# Designing a minibinder for the W2 domain of eIF5

The target is the W2 domain of eukaryotic translation initiation factor 5 from Drosophila melanogaster.

Target sequence: DKTEKERIDIFYELVKDKRDKKQLDDVQTHKELVIEAERLDIINKAPLVLAELLFTENIIKDVQKNRPLLLRFTLNNPKAQRYLIGGVEQTVELHKGILMSKVAGIFKLFYDLDILDEAVILEWAQKVSKRHVSKNIAAEIHEKAMPFVLWLKNAEEESSES

Starting binder sequence: MIKRILSMIEFLKEHADSYDADTYLMLLERAKKKASKLKLSKREKEKFKREFEEAKKVAKKLQ

All structures here are modelled, and every effect on binding is predicted from them rather than measured.

## Helix 1 and its neighbours

What happens if the starting binder, our first baseline, takes H to F at position 15, E to N at position 51 and F to Y at position 52?

Result: Predicted binding is essentially unchanged, and the baseline stays. In helix 1, F15 keeps histidine's contact with target P147 and adds A104, but binder R4 loses its hydrogen bond to target Y111. Positions 51 and 52, in helix 3, make no lasting target contact.

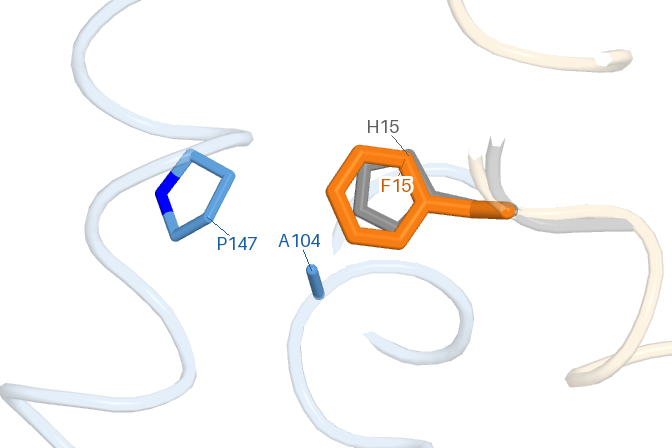
H to F at position 15, with the old side chain gray, the new one orange, and target A104 and P147 blue. Here and below, any dashes link polar atoms that lie close in one sampled model; a bond that most other predictions lack is treated as absent in the text.

What about R to S at position 4, F to K at position 11, S to D at position 18 and K to M at position 32?

Result: This mutant is far less likely to bind, by the model, and cannot be placed reliably. In the baseline, F11 lies against target A104, K108, F148 and W151. A charged lysine probably suits that largely nonpolar patch poorly, though its effect is not isolated.

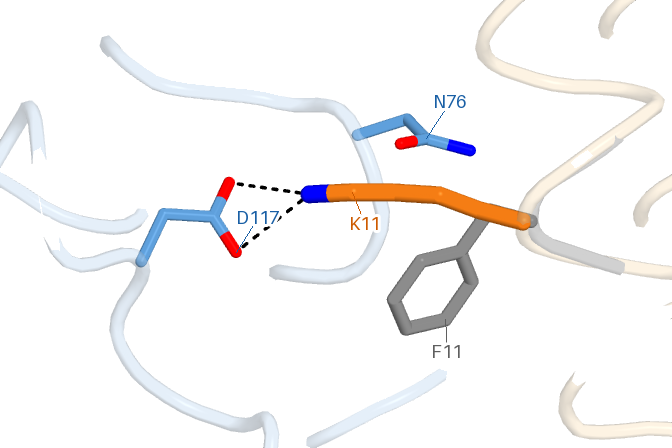
F to K at position 11, old binder overlaid on the new pose, with target N76 and D117.

Suppose R to S at position 4 and F to K at position 11 come with Y to P at position 19?

Result: Predicted binding is greatly reduced, with no dependable pose. Proline cannot reproduce the hydrogen bond from the binder's loop residue Y19 to the backbone of target G105. The two mutations shared with the previous mutant may also be responsible.

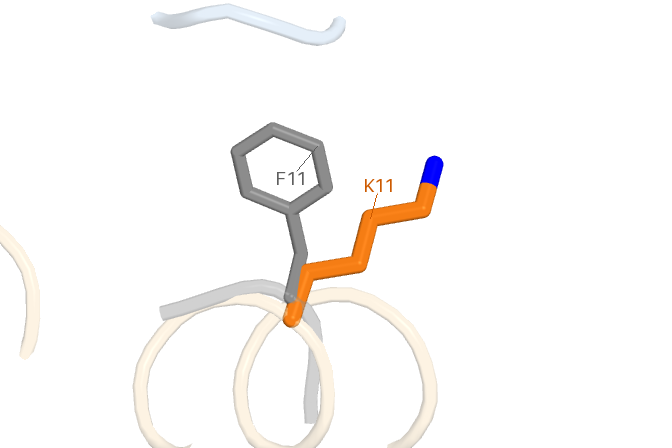
F to K at position 11, old binder overlaid on the new pose.

How does the binder fare with M to A at position 1, M to L at position 8 and L to Y at position 27?

Result: It is a much poorer predicted binder. Y27, in helix 2, adds hydrogen bonds to target L109 and D112, but binder R30 loses its bond to the D112 backbone. A1 and L8 only graze target E158 and W151, respectively, where the methionines pack. The new bonds apparently do not repay these losses.

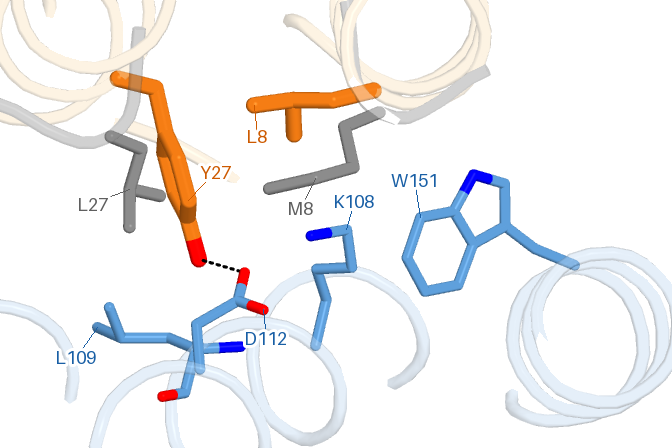
L to Y at position 27 and M to L at position 8, with target K108, L109, D112 and W151.

What follows from M to Y at position 1, R to L at position 4, S to W at position 7 and T to H at position 23?

Result: The set is predicted to impair binding severely, and its placement is uncertain. Baseline R4, S7 and T23 form hydrogen bonds to target Y111, W151 and Q64, respectively. Leucine's side chain cannot make such a bond, and the rings may crowd sites that hold small residues.

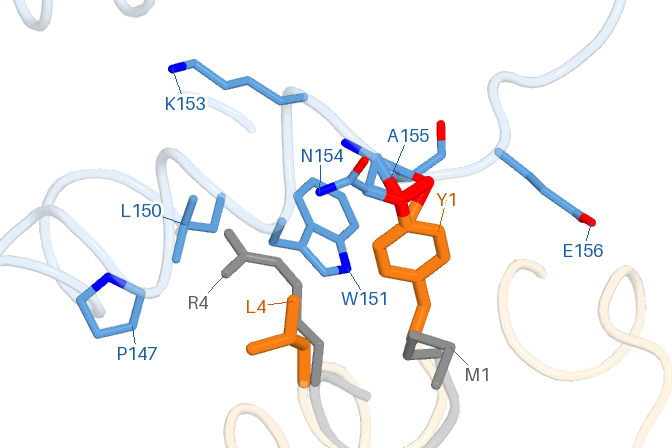
M to Y at position 1 and R to L at position 4, old binder overlaid on the new pose, with target residues including W151 and A155.

And S to F at position 7, M to Y at position 8, H to L at position 15 and T to Y at position 23?

Result: These are predicted to be very damaging. Rings again replace the small binder residues facing target W151 and Q64. Crowding is plausible, but there is no trustworthy pose to confirm it.

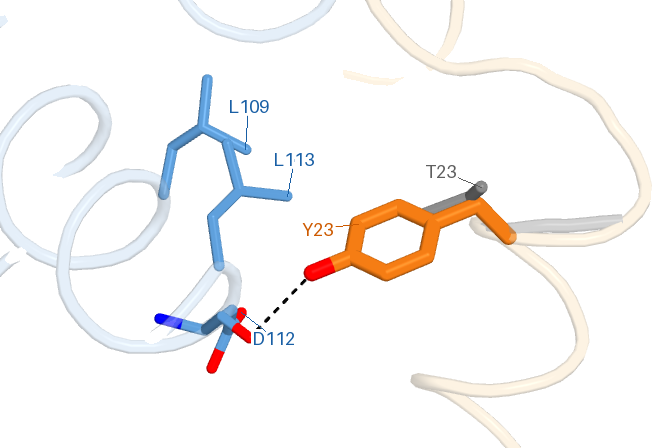
T to Y at position 23, old binder overlaid on the new pose, with target L109, D112 and L113.

## The loop and its flanking helices

What do S to W at position 18, M to D at position 26 and R to N at position 30 do together?

Result: Predicted binding is slightly improved, and this mutant becomes the baseline. At the end of helix 1, W18 trades serine's contact with target K102 for A104, G105, K108 and P147, plausibly burying more surface. D26 only brushes target Q64, while N30 keeps the bond to the D112 backbone. Binder R4 also gains a salt bridge with target E118, so the credit is uncertain.

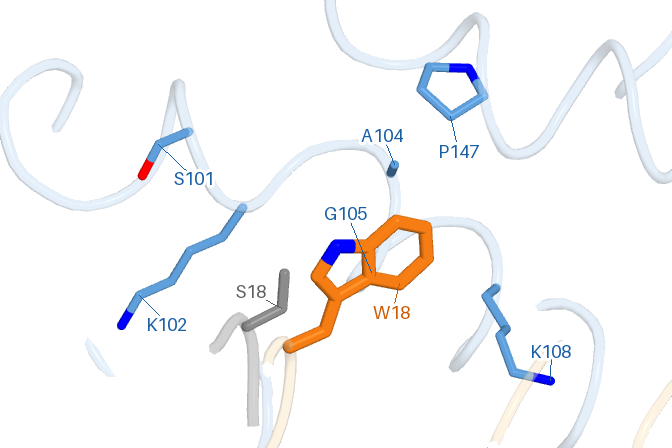
S to W at position 18, with target S101, K102, A104, G105, K108 and P147.

From here, what comes of W to S at position 18, T to S at position 23 and N to R at position 30?

Result: Predicted binding is sharply reduced. S18 gives up tryptophan's broad contact, and R30 sits near the like-charged target R67. S23 keeps the bond to target Q64 but loses threonine's contacts with target I60 and K61. Two mutations merely restore starting residues, which suggests that S23 is costly in this setting, alongside binder D26.

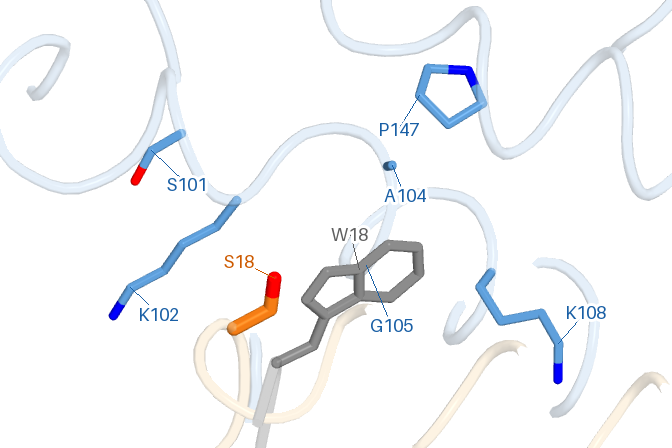
W to S at position 18, with target residues including K102, K108 and P147.

What would you expect from S to E at position 7, W to E at position 18, Y to L at position 19 and T to I at position 23?

Result: The model finds binding much less likely and settles on no reliable arrangement. The hydrogen-bonding hydroxyls at binder positions 7, 19 and 23 all disappear, and a charge replaces the ring beside target A104 and P147. Any of these could contribute.

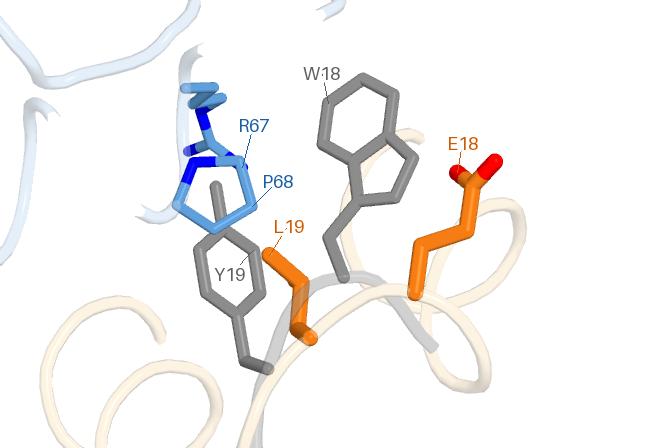
W to E at position 18 and Y to L at position 19, old binder overlaid on the new pose, with target R67 and P68.

How about F to K at position 11, W to S at position 18 and Y to I at position 19?

Result: This is a far poorer predicted binder, without a credible pose. The mutations remove aromatic rings that cover the target from I60 across G105 to W151, probably stripping away much of the interface's nonpolar centre.

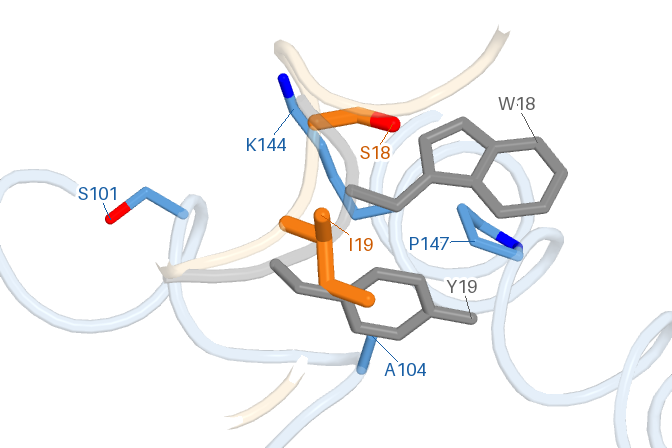
W to S at position 18 and Y to I at position 19, old binder overlaid on the new pose, with target S101, A104, K144 and P147.

What if M to G at position 8 accompanies W to S at position 18 and N to R at position 30?

Result: The combination is predicted to improve binding and becomes the baseline. G8 surrenders methionine's packing against target Y111, D112 and W151. However, binder S7 regains a backbone hydrogen bond with W151, and binder F11 adds target A104 and P147. Glycine usually destabilizes helices, but here it may let helix 1 settle closer. The same mutations at positions 18 and 30 fare badly with M8 and S23, so the difference lies in having G8, T23 or both.

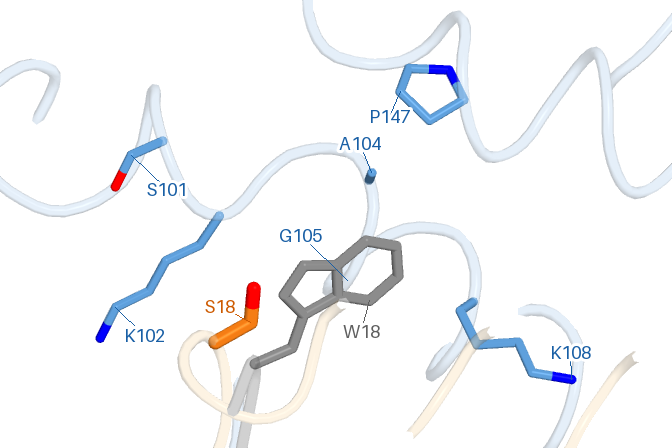
W to S at position 18, with target residues including K102, A104 and P147.

Where do G to W at position 8, Y to T at position 19 and L to N at position 27 lead?

Result: They are predicted to be highly damaging, leaving the pose unresolved. Tryptophan may overfill the space beside target W151, and threonine probably cannot reach G105 as tyrosine does. Polar asparagine is also an unlikely substitute for leucine against target L109.

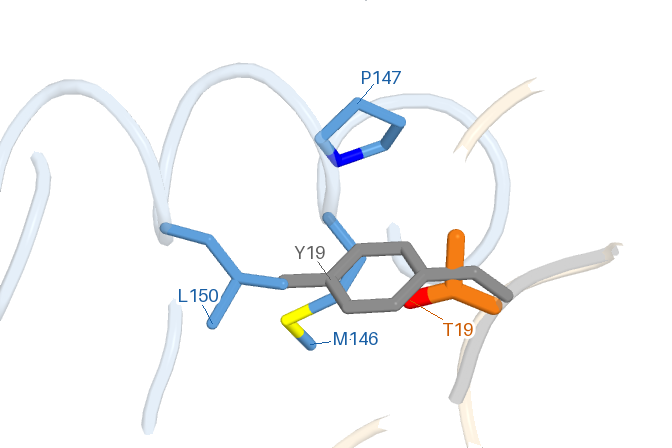
Y to T at position 19, old binder overlaid on the new pose, with target M146, P147 and L150.

## Helix 2 and the surrounding surface

What is the effect of H to F at position 15, T to S at position 23, D to M at position 26 and K to S at position 61?

Result: The mutant is a better predicted binder and is carried forward as the baseline. F15 packs against target A104 and P147, which histidine only skims. M26 rests on target Q64 and L113, where its long nonpolar chain plausibly fits better than aspartate. S23 loses threonine's packing but keeps the Q64 bond, and binder position 61 has no steady contact.

Binder R30 also gains a hydrogen bond to the target D112 backbone and a salt bridge with D114. Earlier mutants carry F15 or S23 without a predicted gain, so their value may depend on their neighbours.

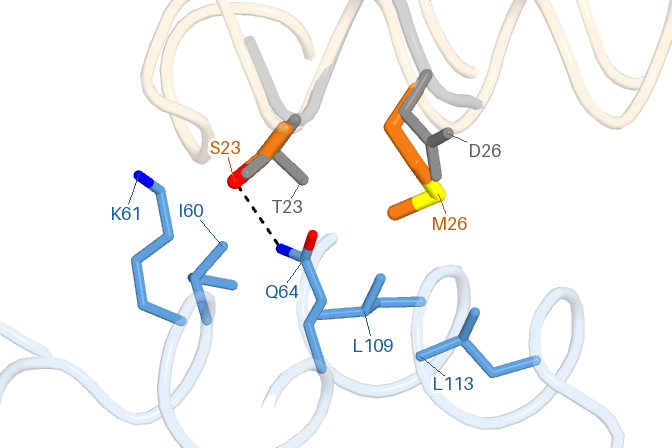
T to S at position 23 and D to M at position 26, with target I60, K61, Q64, L109 and L113.

How does the model respond to E to R at position 10, K to I at position 13 and K to E at position 45?

Result: The mutations are predicted to be tolerated, with about the same outcome, and are not kept. None of these positions holds a steady target contact before or after, which may explain why even charge reversals matter little.

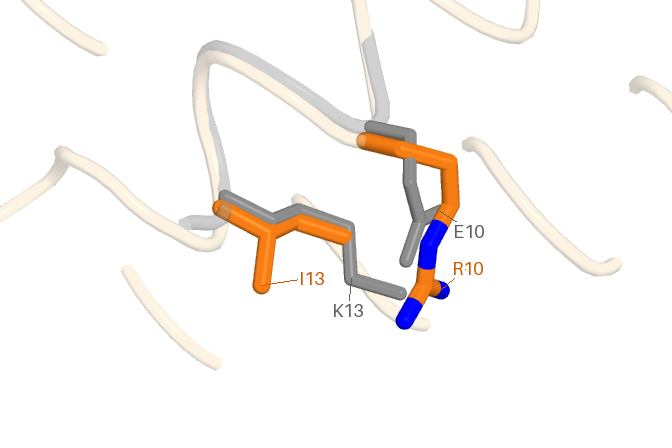
E to R at position 10 and K to I at position 13.

What happens with Y to F at position 19, S to T at position 23 and M to P at position 26?

Result: Predicted binding is greatly reduced, although T23 adds packing. F19 still touches target I60 and G105 but lacks the hydroxyl that bonds to the G105 backbone. P26 loses methionine's packing on target Q64 and L113 and may distort helix 2. Since earlier baselines contain T23, the other two mutations are likelier causes.

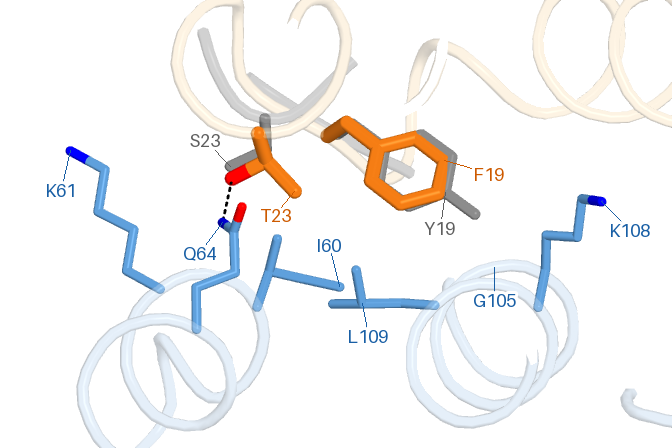
Y to F at position 19 and S to T at position 23, with target residues including I60, Q64 and G105.

And what of S to Y at position 7, Y to A at position 19 and D to G at position 22?

Result: They are predicted to impair binding heavily, with no convincing placement, so the baseline stands. Tyrosine may be too large beside target W151, while alanine removes the loop's ring and hydroxyl. Binder D22 hardly meets target K61, though glycine could loosen helix 2.

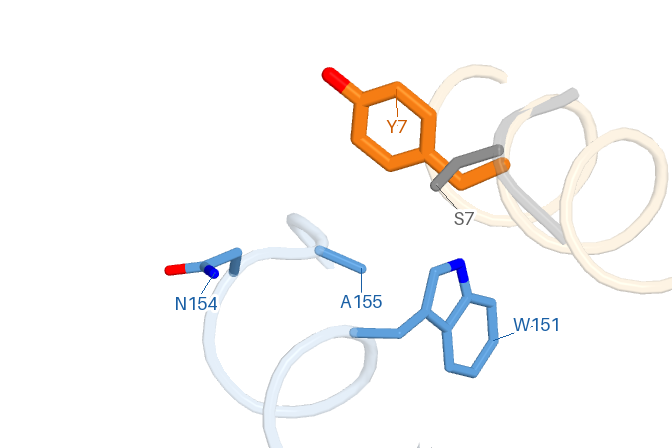
S to Y at position 7, with target W151, N154 and A155.

## The whole interface

The best design is this last baseline, a far better predicted binder than the start. Its net mutations are M to G at position 8, H to F at position 15, T to S at position 23 and K to S at position 61.

Final sequence: MIKRILSGIEFLKEFADSYDADSYLMLLERAKKKASKLKLSKREKEKFKREFEEAKKVAKSLQ

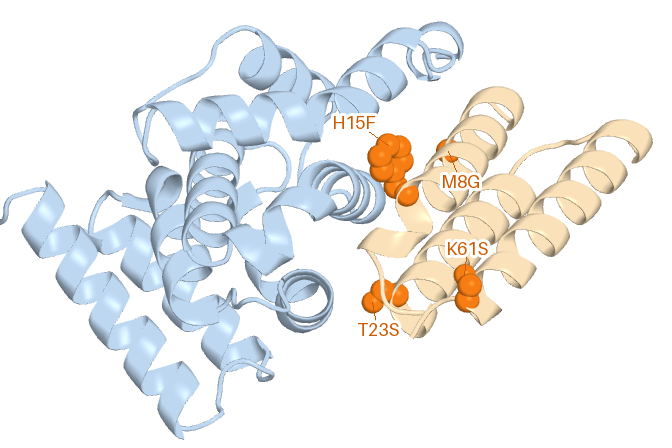
The final complex, with the target pale blue, the binder pale orange and side chains that differ from the start as orange spheres.

What does this target want from a binder? The predictions favor an aromatic centre: F11 against target F148 and W151, F15 against A104 and P147, and Y19 against I60, with a hydroxyl for the G105 backbone. In helix 2, they favor nonpolar M26 and L27 against target L113 and L109. At the edges, binder R4, D20 and R30 pair with the opposite charges of target E118, K61 and D114.

They also favor small residues: serine at binder position 7 and glycine at 8 near target W151, and serine or threonine at 23, depending on context, to bond with target Q64. They disfavor rings at these three positions, lysine at 11, replacement of Y19 and proline at 26. Because every mutant combines several mutations, each preference remains an inference.